Side-chain swaps in a minibinder against a DUF4160 protein

The target is a DUF4160 domain-containing protein from Sphingomonadaceae, and the sequence used here may be one domain of it. The site spans several strands, a helix and nearby loops, mixing hydrophobic and charged side chains.

Target sequence: MPTIWREANLRIMIYTDDHAPPHVHVFGNGETKIALTGQNGQAEVVRIVGADLRESRRALEIVREKRDYLIEKWNDIHG

Starting minibinder, 76 residues: SKYSRAEVIRALVRAIIREINGGGGEVDENDPAFELAFLIGIRVVNRHNPSEDDEEVELTEEIIREIIREVRRALA

Modelled complex:
């Protein structure tokens, strides 16, 4: 799947065969799955596979900064 | 109605942080300490419940104790 955003060693991806609610997958040393429509409209981590906590915190920070853009890309793909 | 995995973990982490802070007062969920504790909760629960579903999970005493231990260690 094409990378939607890349920052440092992290790649943010949106899978074409995924379902709502809107989410992204962030890959570094492991994977962090982040819902774009979490509590209070904030992005929130829902799954961690193999990523250490420092990586998942960085992933969440980036996704929160790019939330509007990522929602736009989700809607472009699934909309 | 059912609670999502994240909602259950958030409630647990709120209780843990309140206890670490001496048992009184309101917990600030925007505090970086809370966010780190929440991520620990997600990771521990995922390790014991490998399903990718966001369904509510039972927080066994083993899972709760592991989360408390890891949170205390991370915030030390």
């Amino acid at each position: 799947m094409p990378t939607i955003w890349r920052e440092a060693n992290l790649r943010i991806m949106i899978y074409t065969d995924d379902h709502a609610p809107p989410h992204v997958h962030v890959f570094g040393n492991g994977e962090t799955k982040i819902a774009l429509t979490g509590q209070n409209g904030q992005a929130e981590v829902v799954r961690i596979v193999g990523a250490d906590l420092r990586e998942s915190r960085r992933a969440l920070e980036i996704v929160r900064e790019k939330r509007d853009y990522l929602i736009e890309k989700w809607n472009d793909i699934h909309g | 109605s059912k609670y999502s995995r994240a909602e259950v973990i958030r409630a647990l982490v709120r209780a843990i942080i309140r206890e670490i802070n001496g048992g009184g007062g309101e917990v600030d969920e925007n505090d970086p300490a809370f966010e780190l504790a929440f991520l620990i909760g997600i990771r521990v629960v995922n390790r014991h419940n490998p399903s990718e579903d966001d369904e509510e999970v039972e927080l066994t005493e083993e899972i709760i104790r592991e989360i408390i231990r890891e949170v205390r260690r991370a915030l030390a």

All structures and outcomes below are computed predictions, and none has been checked by experiment.

At the start, the binder's second helix lies against target Val45 to Ile48 on a strand, and against Leu53, Arg57, Leu60 and Arg64 on the helix. Its first helix and a loop add further contacts. Each design is made from, and compared with, the best so far, called the baseline.

The first design is Glu35Asp/Ile40Leu/Glu52Asp. Binder Glu35 touches target Leu60 and forms a salt bridge with Arg64, Ile40 rests on target Leu53, and Glu52 lies against target Arg47. The design is predicted to bind worse. It cannot be placed reliably, so its contacts are unknown. A shorter aspartate may struggle to reach Arg64, but no single swap can be blamed.

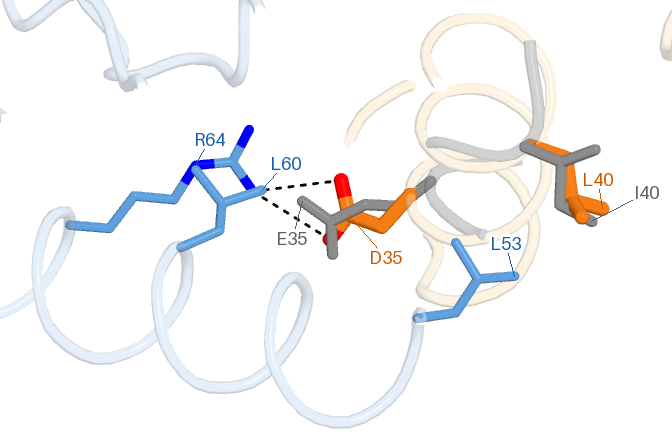
Glu35Asp and Ile40Leu near target Leu53, Leu60 and Arg64, with old side chains gray, new ones orange and target residues blue. These views use one predicted model apiece and draw its polar contacts as dashes; a bond that most other predictions lack is treated as absent in the text.

Arg43Lys changes a second-helix residue that leans on target Leu53. Predicted binding is about the same, and the baseline stays. Lysine keeps that contact and hydrogen-bonds to the backbone of target Ala51, suggesting that either long, positive side chain can serve.

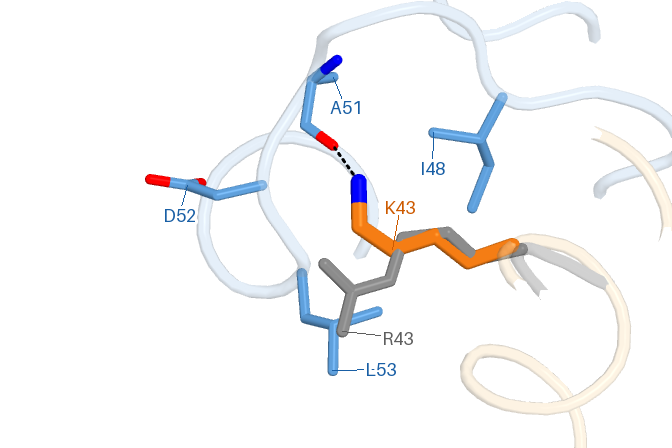
Arg43Lys with target Ile48, Ala51, Asp52 and Leu53.

Arg5Gln/Arg43Val/Pro50Glu revisits that position beside Leu53 and alters two residues near target Arg47: binder Arg5 brings a like charge close to it, and Pro50 makes a backbone hydrogen bond to it. This is a poorer predicted binder, with no dependable placement. Valine's weaker helix preference or the loss of proline's rigidity could outweigh any relief of repulsion.

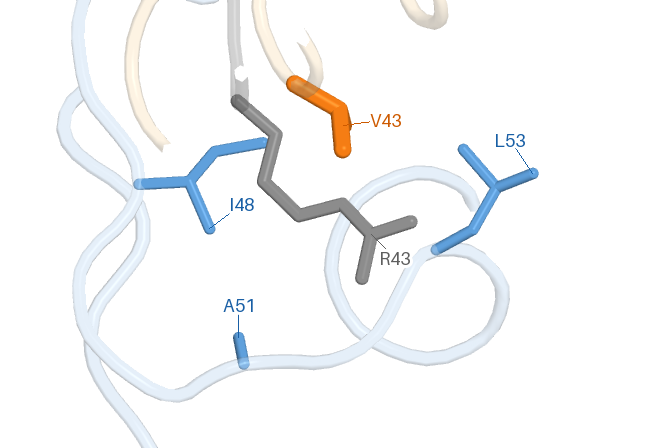
Arg43Val with target Ile48, Ala51 and Leu53.

Arg43Trp puts a large aromatic ring where arginine meets target Leu53. The modelled interface holds about level, so the swap is not kept. Tryptophan covers target Ile48 and Leu53, and binder Leu39 also reaches Leu53, but binder Ile42 loses target Val46 and Glu52 loses target Arg47. Gains and losses may cancel.

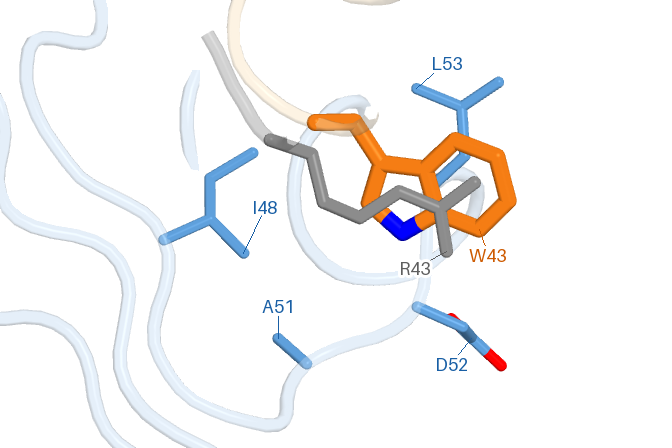
Arg43Trp with target Ile48, Ala51, Asp52 and Leu53.

Pro32Ile replaces a proline early in the second helix that only grazes target Arg57. The design is predicted to bind worse, and no trustworthy bound arrangement emerges. With so little direct contact, proline probably matters by shaping the start of the helix.

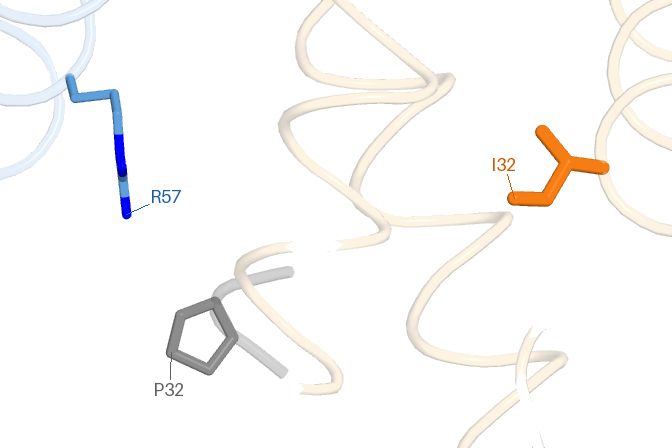
Pro32Ile, laid onto the earlier design's pose, near target Arg57.

Ile40Val trims a second-helix side chain resting on target Leu53. Predicted binding is essentially unchanged, and isoleucine stays. Valine still reaches Leu53, so the extra carbon appears dispensable.

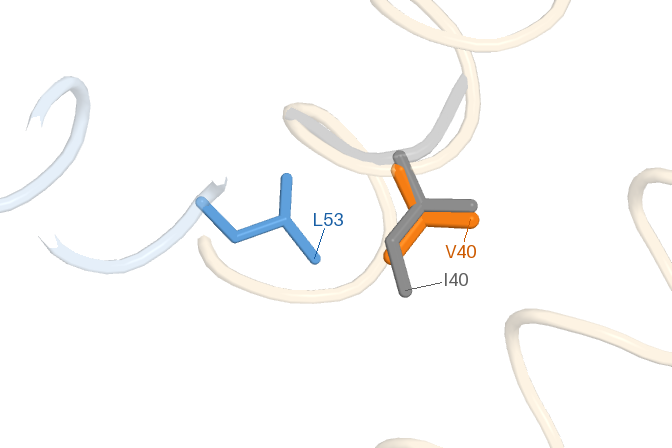
Ile40Val beside target Leu53.

Next comes Leu36Ile/Phe38Lys/Glu56Pro. On the second helix, Leu36 touches target Leu53 and Arg57, while Phe38 skims target Glu44 and Val45; loop residue Glu56 has no lasting contact. The modelled interface improves, and this becomes the baseline. Ile36 keeps only Arg57, Lys38 forms a salt bridge with Glu44, and Pro56 stays out of steady contact. Binder Arg10 loses its own bridge to Glu44, and Ile42 loses target Val46. The new charge pair is a plausible contributor, though it is not tested alone.

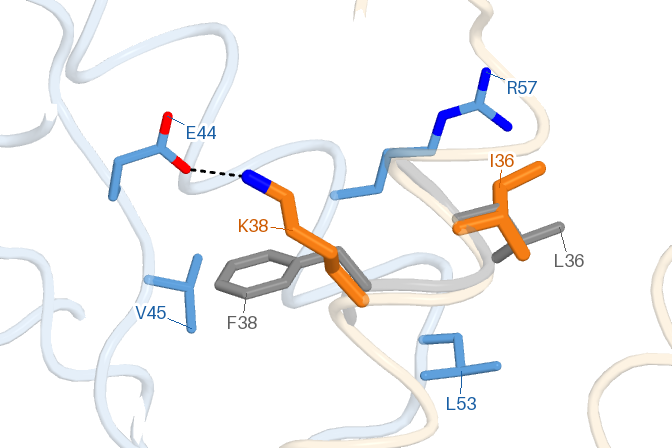
Leu36Ile and Phe38Lys with target Glu44, Val45, Leu53 and Arg57.

Ala6Val enlarges a first-helix residue with no steady target contact. The result is a better predicted binder and is carried forward. Valine meets target Val46, probably extending the hydrophobic interface across a gap that alanine cannot span.

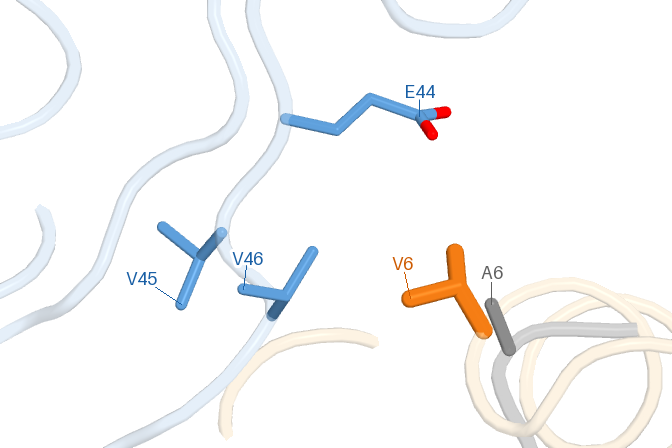
Ala6Val with target Glu44, Val45 and Val46.

Ala15Arg/Asn21Arg/Val44Ile alters two first-helix positions and one on the second, none in sustained contact with the target. It is predicted to bind better, and all three swaps are kept. The new residues make no steady contact either. Binder Leu39 gains target Leu53 and loses Ile48, while binder Glu35 and Arg43 lose their packing against target Leu60 and Leu53, respectively. These shifts do not explain the gain; steadier helices might.

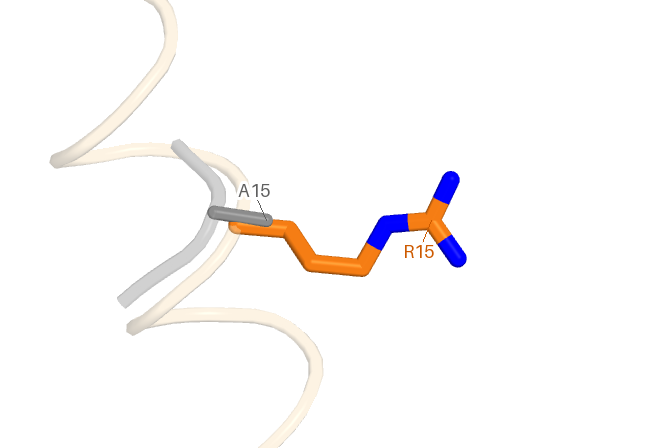
Ala15Arg, with no target residue close enough to draw.

Lys2Trp/Glu35Trp/Ser51Trp introduces three bulky rings. Binder Lys2 lies against target Pro21, Glu35 pairs with target Arg64, and Ser51 makes a backbone hydrogen bond to target Arg47. The design is predicted to bind far worse. Its position on the target is uncertain, leaving crowding and loss of the salt bridge as possible causes.

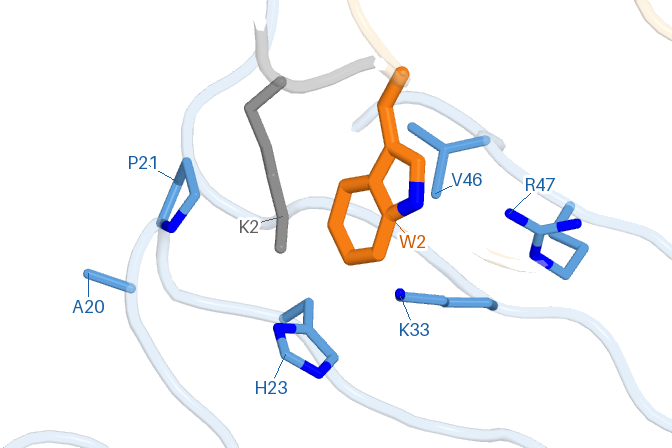
Lys2Trp, laid onto the earlier design's pose, near target Pro21, His23, Lys33, Val46 and Arg47.

Ser51Gly removes the side chain from the loop residue that hydrogen-bonds to target Arg47. The modelled interface improves, giving a new baseline. Glycine only brushes Arg47, and binder Glu52 no longer lies against it, but binder Asp53 gains a salt bridge with target Lys33. The close approach of binder Arg5 to Arg47 also disappears. A more flexible loop may let the charges settle more favorably.

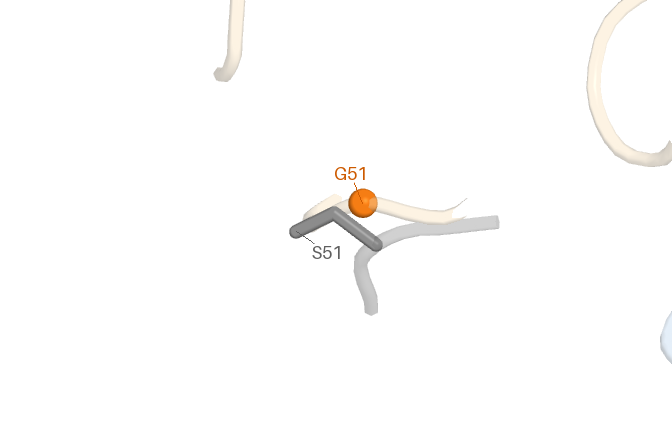
Ser51Gly, with no target residue near enough to show.

Asp53Tyr replaces the loop carboxylate that now bridges target Lys33 and Arg47. This is a far poorer predicted binder. Tyrosine lies against target Lys33 and Val46, while binder Glu52 pairs with Lys33 and Arg10 touches target Gln39. These contacts apparently cannot replace one negative charge serving two positive partners.

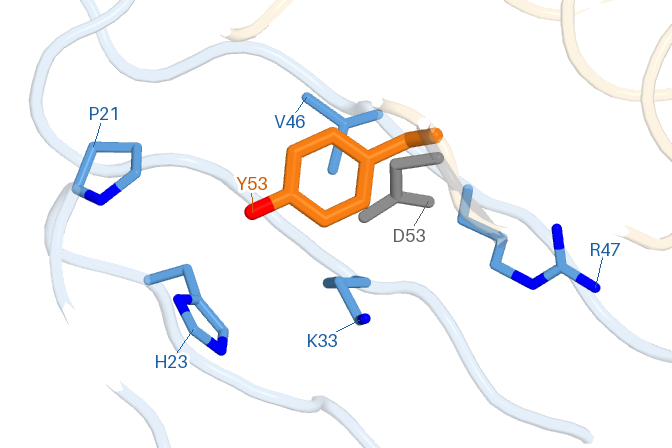
Asp53Tyr with target Pro21, His23, Lys33, Val46 and Arg47.

Glu29Thr shortens a loop residue that hydrogen-bonds to target Gln39. The modelled interface deteriorates sharply. Threonine bonds to target Asn40 instead and binder Arg10 touches Gln39, but binder Tyr3 loses target Ala35 and Val46. The shorter reach may shift how the whole binder sits.

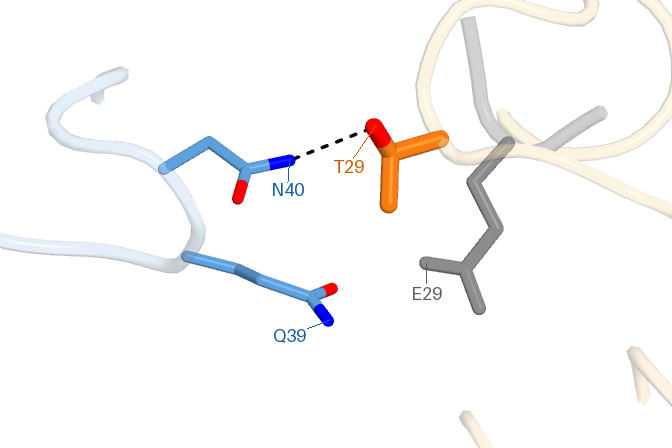
Glu29Thr with target Gln39 and Asn40.

Ile20Asn makes a first-helix residue polar at a position without steady target contact. The design is predicted to bind worse. Asparagine makes no lasting contact either, and binder Arg10 again touches target Gln39. The contacts offer no explanation, though the swap may weaken the binder's own fold.

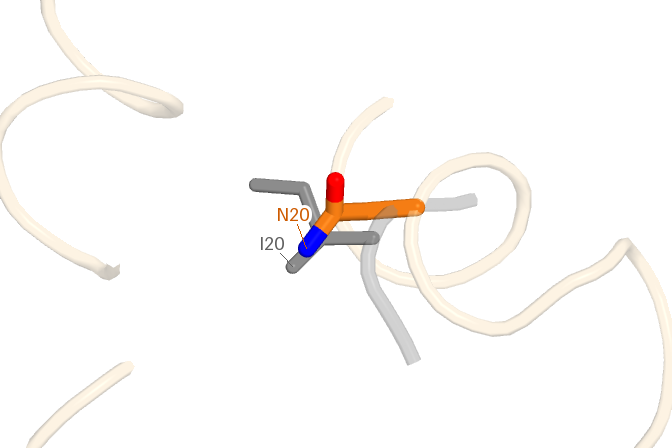
Ile20Asn, with no target residue within drawing range.

Arg43Leu replaces an arginine that now touches target Ile48 and Asp52 and hydrogen-bonds to the Ala51 backbone. Predicted binding hardly moves, and arginine stays. Leucine sits against target Asp52 and Leu53 without the hydrogen bond. Together with lysine and tryptophan, this suggests that the position needs no particular charge.

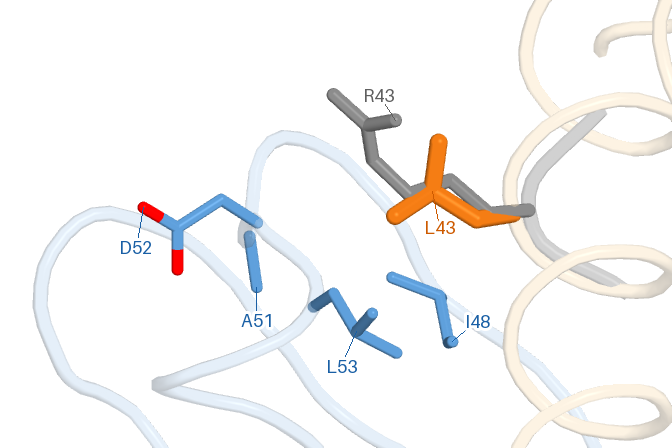
Arg43Leu with target Ile48, Ala51, Asp52 and Leu53.

Lys2Phe/Glu35Trp/Ile40Phe places aromatics at three contact positions. Binder Lys2 touches target Pro21, Ile40 touches target Leu53, and Glu35 meets target Leu60 and Arg64 while lying near the like-charged Glu44. The result is a much poorer predicted binder. Phe2 has no steady contact, Phe40 keeps Leu53, and Trp35 rests on target Arg57 and Leu60 without the salt bridge. Binder Val6 gains target Glu44, but Tyr3 loses target Ala35 and Val46, and Ile36 loses Arg57. Binder Arg5 and Lys38 approach target Arg47 and Arg64, respectively, so repulsion and lost packing may both contribute.

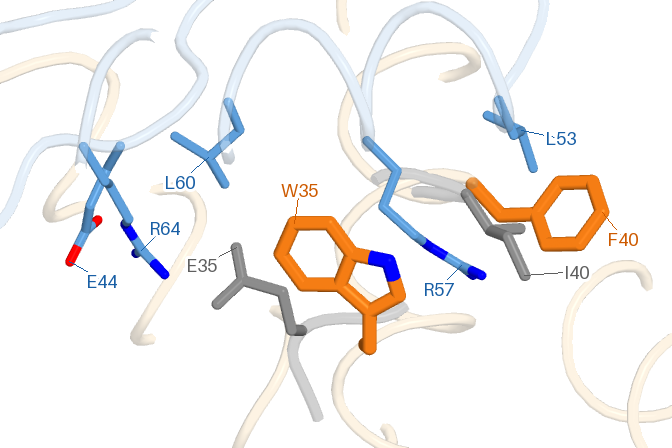
Glu35Trp and Ile40Phe with target Glu44, Leu53, Arg57, Leu60 and Arg64.

Val6Ala restores the original residue where valine meets target Val46. The design is predicted to bind far worse. Alanine only skims target Val45, and binder Tyr3 loses target Ala35 and Val46. Binder Asn46 moves its hydrogen bond from the backbone of target Ile48 to that of Val46, Asp53 touches Val46, and Lys38 nears target Arg64. Valine therefore seems to help seat the wider interface.

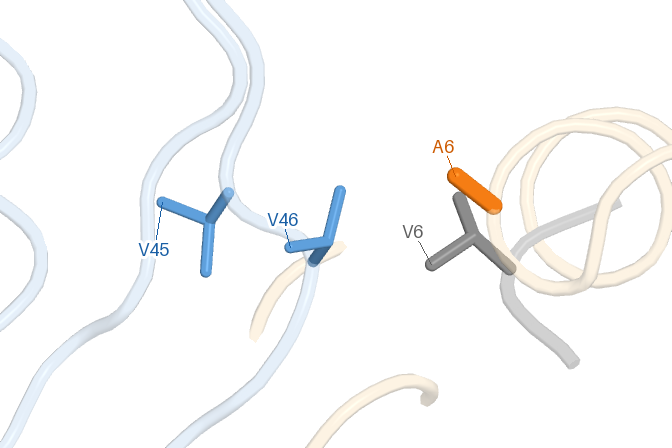
Val6Ala with target Val45 and Val46.

The best design is the baseline reached with Ser51Gly. It carries Ala6Val/Ala15Arg/Asn21Arg/Leu36Ile/Phe38Lys/Val44Ile/Ser51Gly/Glu56Pro and is predicted to bind far better than the start, with a confidently modelled interface.

Final sequence: SKYSRVEVIRALVRRIIREIRGGGGEVDENDPAFEIAKLIGIRIVNRHNPGEDDEPVELTEEIIREIIREVRRALA

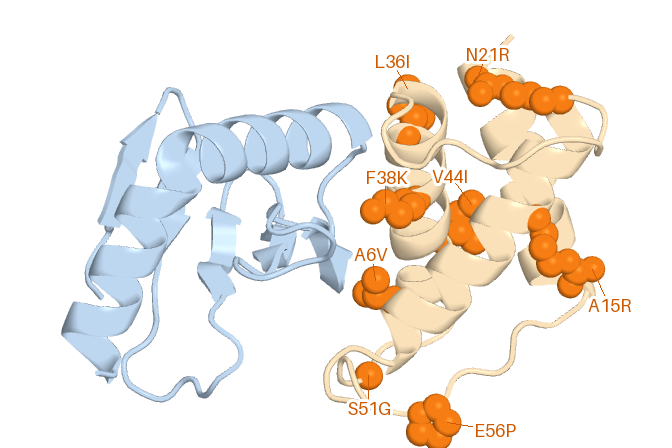
The final complex, with the target pale blue, the binder pale orange and side chains that differ from the start as orange spheres.

The predictions favor a hydrophobic center surrounded by matched polar contacts. Binder Ile36, Leu39, Ile40 and Ile42 cover the surface around target Val45, Ile48, Leu53 and Arg57, with binder Asn46 bonding to the Ile48 backbone. Binder Tyr3 and Val6 cover target Val46, and swaps in both directions support valine over alanine at position 6.

Around that center, the models favor binder Asp53 for target Lys33 and Arg47, Glu29 for target Gln39, and glycine at loop position 51. Binder Glu35 and Lys38 pair with target Arg64 and Glu44, respectively, although their support comes only from combined swaps. Binder position 43 tolerates lysine, leucine or tryptophan, and position 40 tolerates valine. The predictions argue against replacing Asp53 with an aromatic, shortening Glu29 to threonine, adding several bulky rings at once, or treating binder Ile20 and Pro32 as free to change because they make little or no contact with the target.